How does a nanobody grip a surface that sets greasy side chains beside acidic ones? This site on a polyketide cyclase from an Acidobacteriota bacterium offers methionine, proline and aromatic rings, which shed water readily, alongside carboxylates, which need polar partners when buried.

Target sequence: MATVAWAITHSVETNASPAFAWHYLTNIANWDDPPAEFAFRRTVRHRVAWGHAVAGQEPLHWFIREVTPPNAATIEMSLDGAALSFEWRFVGLADGRTRLTQQIVLKGEKADMYLSPVKAAFTANLPNGMNRLATAMANADPSRKSPSSD

Starting nanobody: QVQLQESGGGLVQPGGSLRLSCAASGLTLSLYNNGWFRQAPGKEREFVAMIRGFSTRTDYADSVKGRFTISRDNGKNTVYLQMDSLKPEDTAVYYCAAANPDTRNYRNPSVYESWGQGTQVTVSS

Predicted starting complex, target first:
């Protein structure tokens, strides 16, 4: 296992339950910027899910590498000689909300080749991206809609 | 050393098609926002199309939507612009460019750090 070249961690809280948040995240249809149409079957239980081939676009190779419902999921993008891993944890809070923690890790023998664009993509945008996701999960979770005012 | 090199420009009649290529070295295009811009004589460089780094999401200037298609071949480290239904108004020097994958202001040429030298497209009877 190669040395970590770069990592960043951020946490947010969502009104969504842990189970709903986990299922929301691992459903690729909910991603803001999903890969194009899948040509390959994805298995959530396995460490492997793949992109696809679409006319005119070459796929980026993504997979869900590790899953422990409803507590954890790792989504990984393969690079030549490196990997970019999106490691998620879902911790239930006493009030039924969920603490989402994402760690993004760049690792591998050639990881330094990718450092500049990876930092640019994720360093400034990670907190806002996670806040948007947390809000989207909460709005989509029918079990966590705001109570009637009384 | 980063280099971007456009090719595929030329003279074409109205209604015709061209495919521009932008081959890159010194960076992995799939991790950068890749844009096409164009500049007609006496005008400012204007946005044509973009494909986002880390994804296949695209965006187009309104004047080219439905006629132009941006694509990327990761194995060849090359971005393409397929131009169909060409009009005289499309006559310009076309430039490819790469920017770090910041999700803001990708229509603004000033955010792009690497540029090709340009290829001429002329649409004329």
């Amino acid at each position: 296992m190669a040395t970590v070249a770069w990592a960043i961690t951020h946490s947010v809280e969502t009104n969504a339950s842990p189970a709903f948040a986990w299922h929301y995240l691992t459903n690729i249809a909910n991603w803001d910027d999903p890969p194009a149409e899948f040509a390959f079957r994805r298995t959530v239980r396995h460490r492997v899910a793949w992109g696809h081939a679409v006319a005119g676009q070459e796929p980026l190779h993504w997979f869900i590498r590790e899953v422990t419902p409803p507590n954890a999921a790792t989504i990984e993008m393969s690079l030549d000689g490196a990997a970019l891993s999106f490691e998620w944890r879902f911790v239930g809070l006493a009030d039924g909300r969920t603490r989402l923690t994402q760690q993004i890790v760049l690792k591998g023998e050639k990881a330094d080749m990718y450092l500049s664009p990876v930092k640019a993509a994720f360093t400034a945008n990670l907190p806002n991206g996670m806040n948007r996701l947390a809000t989207a999960m909460a709005n989509a979770d029918p079990s966590r809609k705001s109570p009637s005012s009384d | 050393q980063v280099q971007l090199q456009e090719s595929g420009g030329g003279l074409v009649q109205p209604g015709g098609s061209l495919r521009l290529s932008c081959a890159a070295s010194g960076l992995t295009l799939s991790l950068y926002n890749n844009g096409w811009f164009r500049q007609a004589p006496g005008k400012e460089r204007e946005f044509v199309a973009m494909i986002r780094g880390f994804s296949t999401r695209t965006d187009y200037a309104d004047s080219v939507k439905g006629r132009f298609t941006i694509s990327r071949d990761n194995g060849k480290n090359t971005v393409y612009l397929q131009m169909d239904s060409l009009k005289p108004e499309d006559t310009a020097v076309y430039y490819c460019a790469a920017a770090n994958p910041d999700t803001r202001n990708y229509r603004n040429p000033s955010v792009y750090e690497s540029w090709g030298q340009g290829t001429q497209v002329t649409v004329s009877s």

All structures and binding outcomes here are computed, and none has been checked by experiment. Numbering runs sequentially along each chain, not by an antibody scheme. Each mutant is made from, and compared with, the best design so far. Residues belong to the nanobody unless marked as the target's.

## Mutant 1

In CDR2, F54 nestles among target M77, L84, P117, V118, A121 and F122, while S55 hydrogen-bonds to target D33. Should F to M at position 54 with S to P at position 55 be considered a predicted gain of binding?

Result: No, predicted binding falls sharply, with no reliable pose. Losing the ring, the hydroxyl or both may be responsible.

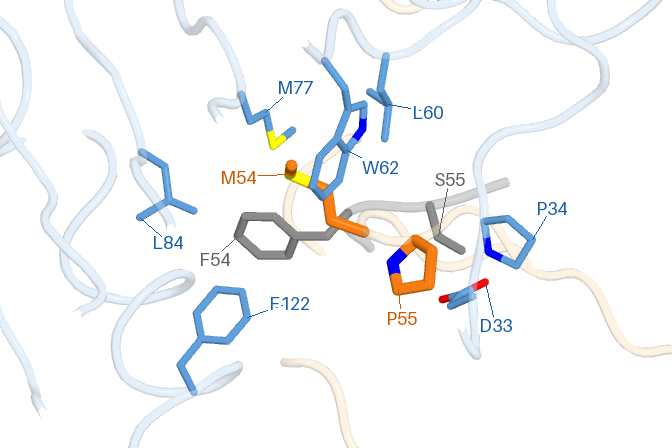
Substitutions at 54 and 55, overlaid on the earlier pose near target D33, M77 and F122, with old side chains gray, new ones orange and target residues blue. Dashes in these pictures mark polar contacts in a single prediction; the text follows the consensus of the predictions, so the two can differ.

## Mutant 2

In CDR1, T28 grazes target Y114, and L31 rests against target L79, Y114 and P117. Good or bad for predicted binding: T to W at position 28 with L to E at position 31?

Result: Very bad. No convincing complex emerges, plausibly because glutamate brings charge into a greasy patch.

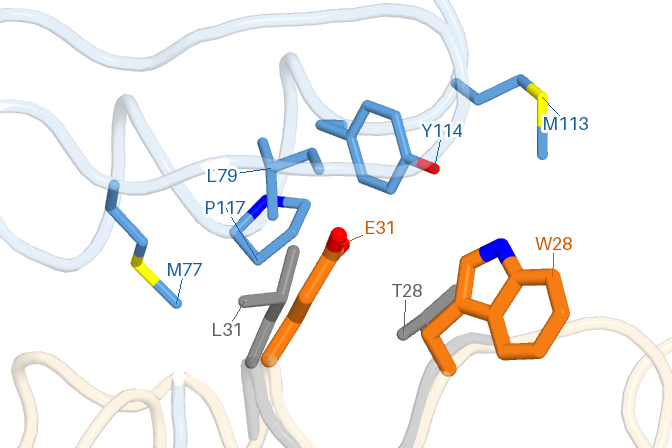
Substitutions at 28 and 31, overlaid on the earlier pose near target L79 and Y114.

## Mutant 3

Y32 leans on target P117, and N100 in CDR3 on target A120. Does Y to I at position 32 with N to W at position 100 improve predicted recognition?

Result: No, predicted recognition worsens. W100 reaches target P117 and A120, but I32 only brushes that proline. The lost tyrosine packing may outweigh the addition.

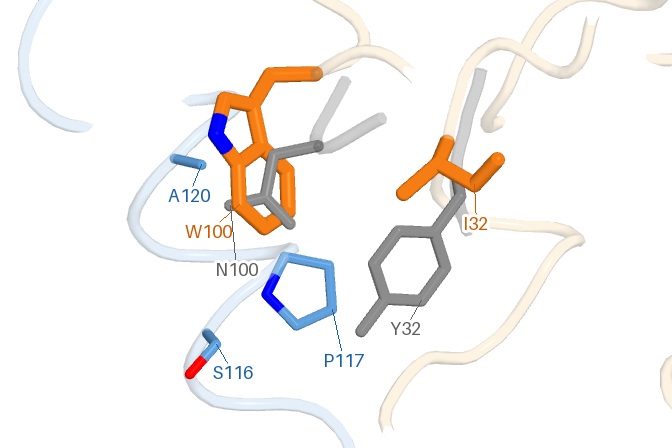
Substitutions at 32 and 100 beside target P117 and A120.

## Mutant 4

L31 and F54 supply nonpolar packing, while R57 skims target D33. Is binding predicted to gain from L to R at position 31, F to I at position 54 and R to L at position 57?

Result: No, it drops steeply, leaving placement uncertain. Both packing residues change, so neither can be singled out.

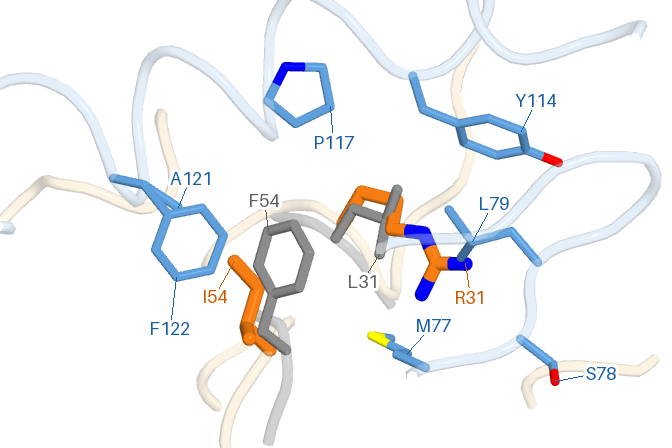
Substitutions at 31 and 54, overlaid on the earlier pose near target L79 and F122.

## Mutant 5

Y32 and F54 both touch target P117. Good or bad for modelled binding: Y to R at position 32 with F to I at position 54?

Result: Very bad, with no dependable pose. Removing both rings probably costs broad packing surfaces.

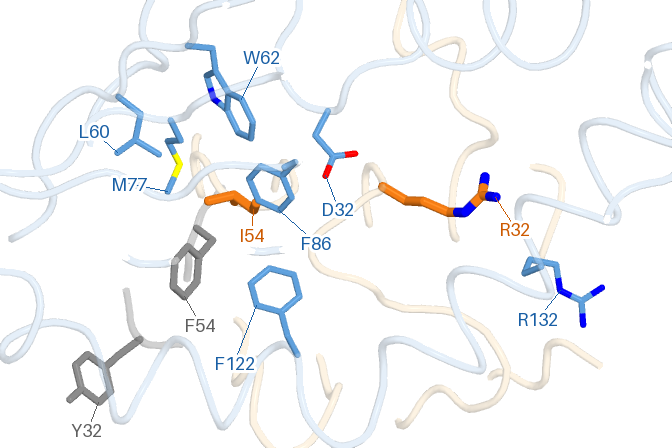
Substitutions at 32 and 54, with target W62, M77 and F122.

## Mutant 6

F54 occupies the nonpolar patch, and S55 bonds to target D33. Do F to L at position 54 and S to L at position 55 improve computed recognition?

Result: No, it worsens greatly, and docking is unresolved. Greasiness alone may not replace a flat ring, and leucine's side chain cannot hydrogen-bond.

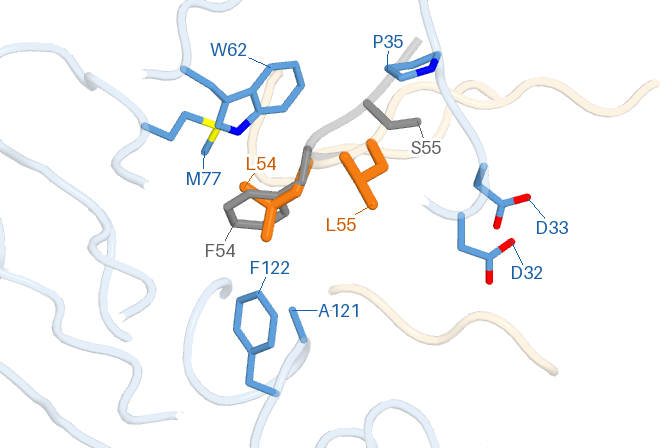
Substitutions at 54 and 55 near target D33 and F122.

## Mutant 7

L31 meets target L79, Y114 and P117, while P101 meets target P117, A120 and A121. Does L to F at position 31 with P to A at position 101 count as a predicted gain?

Result: No, it is a large loss, without a trustworthy pose. Phenylalanine may fit poorly, or alanine may loosen CDR3.

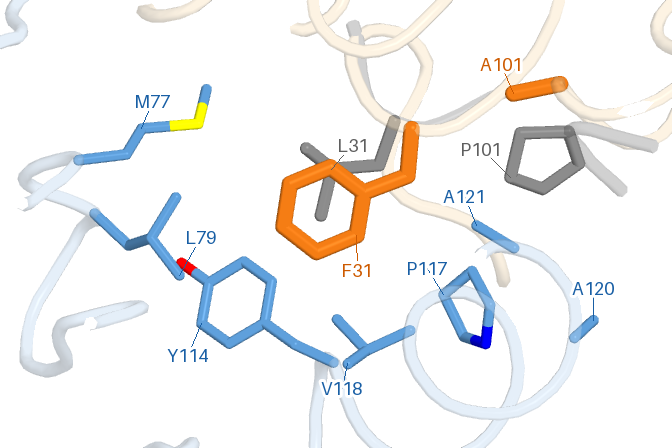
Substitutions at 31 and 101 near target Y114, P117 and A120.

## Mutant 8

R52 has no lasting target contact, and N100 touches target A120. Good or bad for predicted binding: R to S at position 52 with N to L at position 100?

Result: Good, and both substitutions carry forward. L100 lies against target S116 and A120, while S52 finds no steady partner. The backbone hydrogen bonds of I70 and N74 to target Q57 and E58 disappear. Leucine may suit this helix face, though removing arginine could also help.

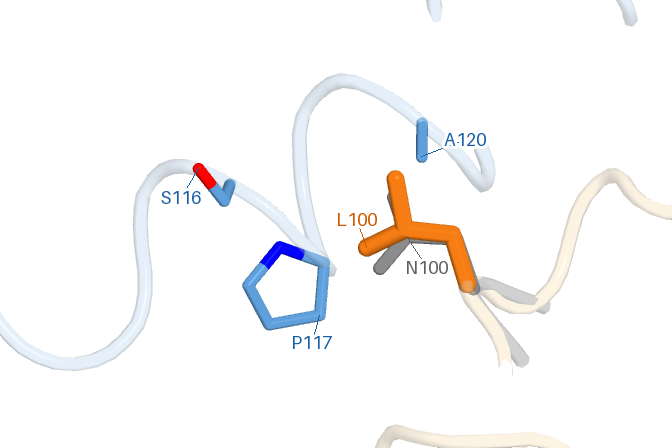
The substitution at 100 beside target S116, P117 and A120.

## Mutant 9

P101 and D102 both press on target A120, with P101 also covering target P117 and A121. Does P to A at position 101 with D to N at position 102 improve predicted recognition?

Result: No, it deteriorates badly, and no firm pose remains. Proline's packing and rigidity may both be missed.

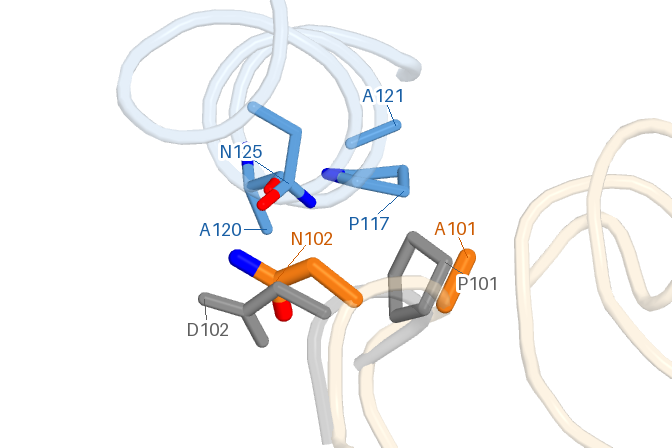
Substitutions at 101 and 102, overlaid on the earlier pose near target A120 and A121.

## Mutant 10

F54 still contacts target M77 and F122, and T56 now hydrogen-bonds through its backbone to target D33. Should F to I at position 54 with T to R at position 56 be expected to gain binding?

Result: No, the predicted loss is large and the pose unclear. Ring loss is again a suspect, as is arginine's bulk.

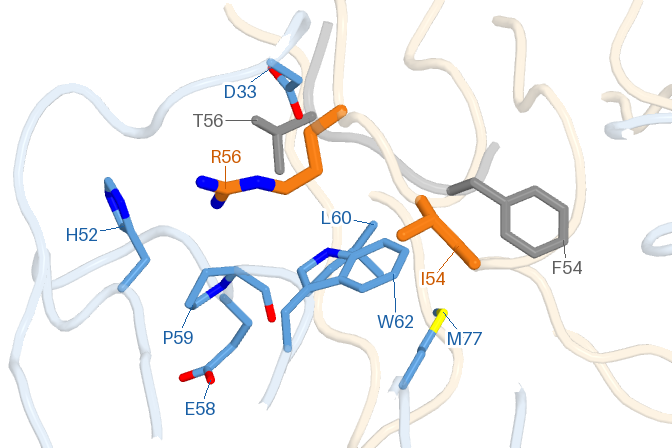
Substitutions at 54 and 56, overlaid on the earlier pose near target D33 and M77.

## Mutant 11

S30 and S55 lightly touch target L60, and S55 also brushes target D33. Good or bad for computed binding: S to R at position 30 with S to G at position 55?

Result: Good, and both are kept. R30 forms a salt bridge with target E37, lies along target M77 and hydrogen-bonds to the target S78 backbone. G55 grazes target D33 and P34. S52 now bonds to target D33, while T56 bonds to the target P34 backbone and touches target A36. Arginine's greasy stem and charged tip seem suited to this boundary, and glycine may let CDR2 settle.

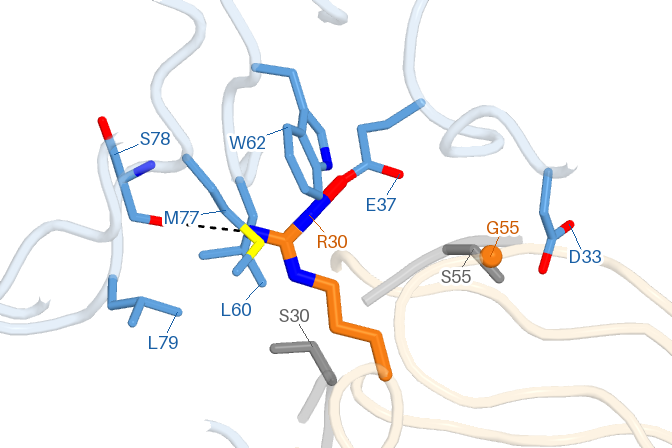
Substitutions at 30 and 55 near target D33, E37 and M77.

## Mutant 12

G53 skims target D33, and T56 engages target D33, P34 and A36. Do G to N at position 53 and T to I at position 56 improve modelled recognition?

Result: No, it becomes far worse, with no credible pose. Isoleucine lacks threonine's hydroxyl, and asparagine may crowd the loop.

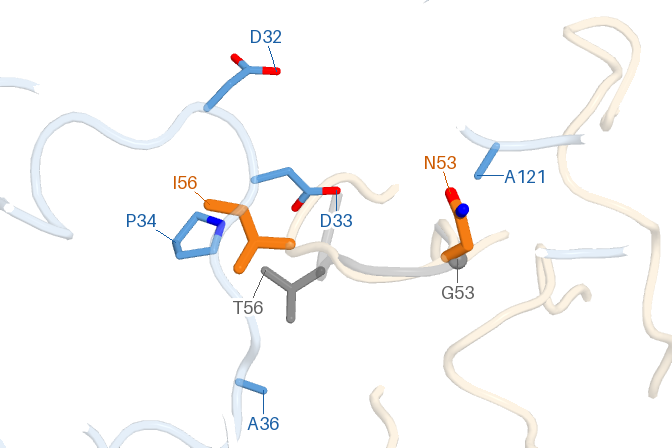
Substitutions at 53 and 56, overlaid on the earlier pose near target D33, P34 and A36.

## Mutant 13

F54 and P101 share target P117 and A121. Is F to I at position 54 with P to W at position 101 a predicted gain of binding?

Result: No, it is a heavy loss, and placement is unreliable. A large ring at 101 apparently cannot compensate for the two rings removed.

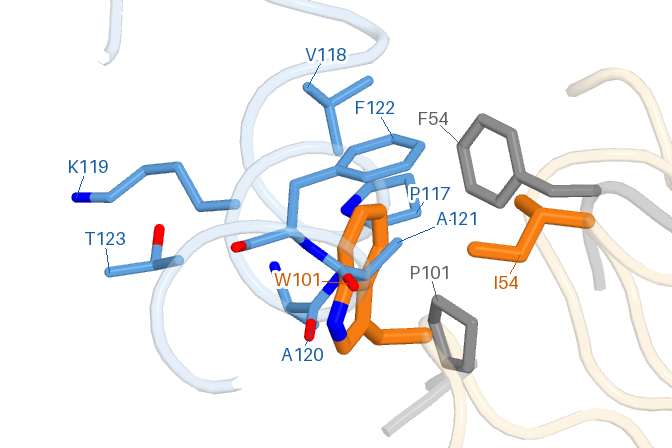
Substitutions at 54 and 101, overlaid on the earlier pose near target P117, A121 and F122.

## Mutant 14

T56 bonds to target D33 and P34, and R57 now forms salt bridges with target D32 and D33. Good or bad for predicted binding: T to P at position 56 with R to Q at position 57?

Result: Bad. The pose shifts, P56 has no steady contact, and Q57 merely grazes target E37. R30, L31 and S52 also lose contacts. Removing hydrogen-bond donors and positive charge probably releases the target's acidic loop.

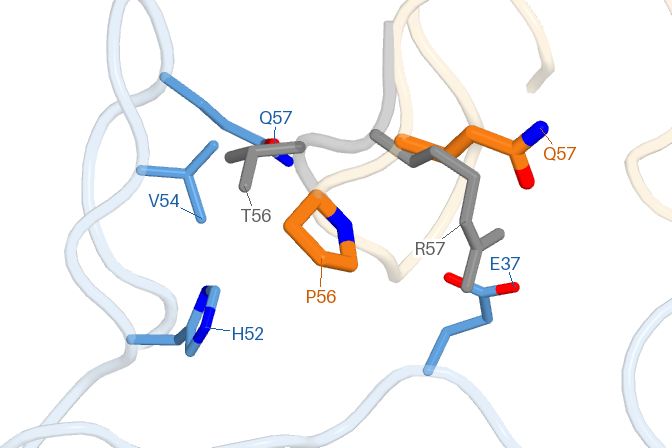
Substitutions at 56 and 57 near target E37 and Q57, with the old binder overlaid on the new pose.

## Mutant 15

R30 engages target E37, M77 and S78, while L31 touches target M77, L79, Y114 and P117. Does R to N at position 30 with L to I at position 31 improve predicted recognition?

Result: No, it worsens markedly. N30 rests on target L60, I31 retains only target Y114 and P117, and D102 leaves target A120. Lost charge pairing and reduced packing probably both contribute.

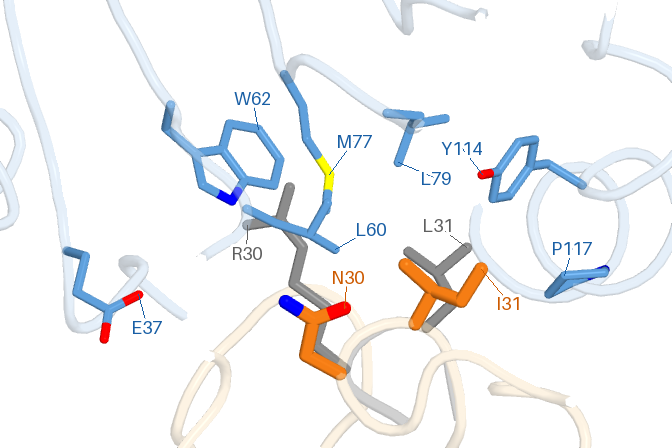
Substitutions at 30 and 31 near target E37, M77 and L79.

## Mutant 16

N33 in CDR1 and R104 and E113 in CDR3 have no steady target contacts. Is binding predicted to gain from N to I at position 33, R to K at position 104 and E to D at position 113?

Result: No, it falls steeply, and no clear pose emerges. The contacts do not explain why.

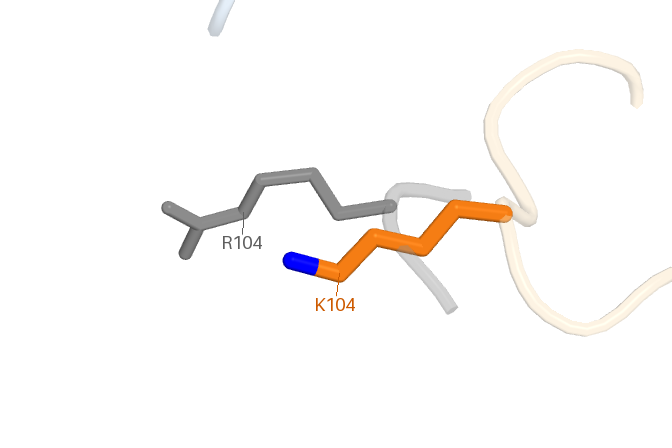
The substitution at 104, with no target residue close enough to draw.

## Mutant 17

N33 and R104 lack steady target partners, and G53 brushes target D33. Good or bad for predicted binding: N to I at position 33, G to A at position 53 and R to K at position 104?

Result: Good, and all three are kept. I33 has no steady contact, A53 grazes target D33, and K104 grazes target N125. F54 loses target V118, and T56 its bond to target P34, so contacts do not explain the gain. Compared with mutant 16, either adding A53 or retaining E113 could make the difference.

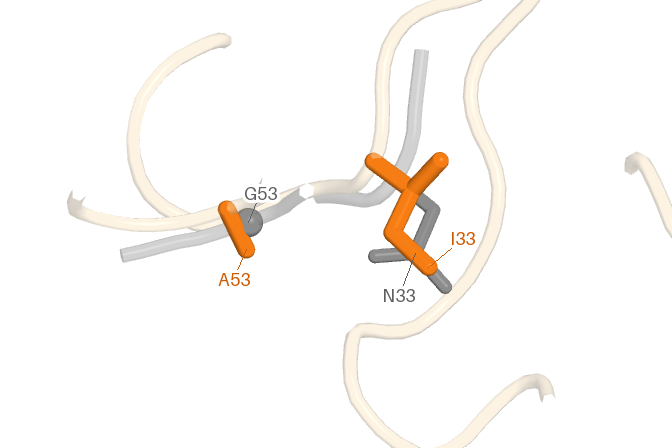
Substitutions at 33 and 53, with no target residue close enough to draw.

## What the predictions favor

Mutant 17 is the best design overall, combining the substitutions of mutants 8, 11 and 17. Its predicted binding is far better than the starting nanobody's, though confidence in the interface is moderate.

Final nanobody: QVQLQESGGGLVQPGGSLRLSCAASGLTLRLYINGWFRQAPGKEREFVAMISAFGTRTDYADSVKGRFTISRDNGKNTVYLQMDSLKPEDTAVYYCAAALPDTKNYRNPSVYESWGQGTQVTVSS

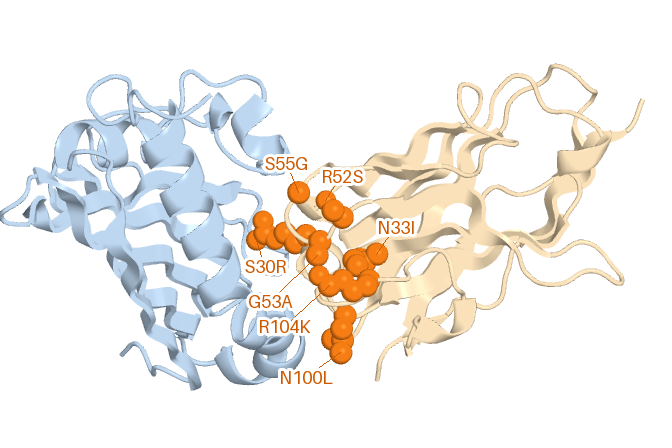
The final complex, with the target pale blue, the nanobody pale orange and substituted side chains as orange spheres.

Because substitutions come in groups, individual preferences remain inferences. For the nonpolar patch, the predictions favor aromatic F54 against target W62, M77, A121 and F122, and L31 against target M77, L79, Y114 and P117. Y32, L100 and P101 cover the target helix around P117 and A120.

At the acidic edge, they favor R30 paired with target E37 and R57 with target D32. S52 and the backbones of T56 and R57 hydrogen-bond to target D33, with small residues at 53 and 55 alongside.

The predictions argue against charge at 31, aliphatic replacements for F54, and giving up P101, T56 or either interface arginine. They favor closely fitted nonpolar side chains bordered by positive charges and hydrogen-bond donors.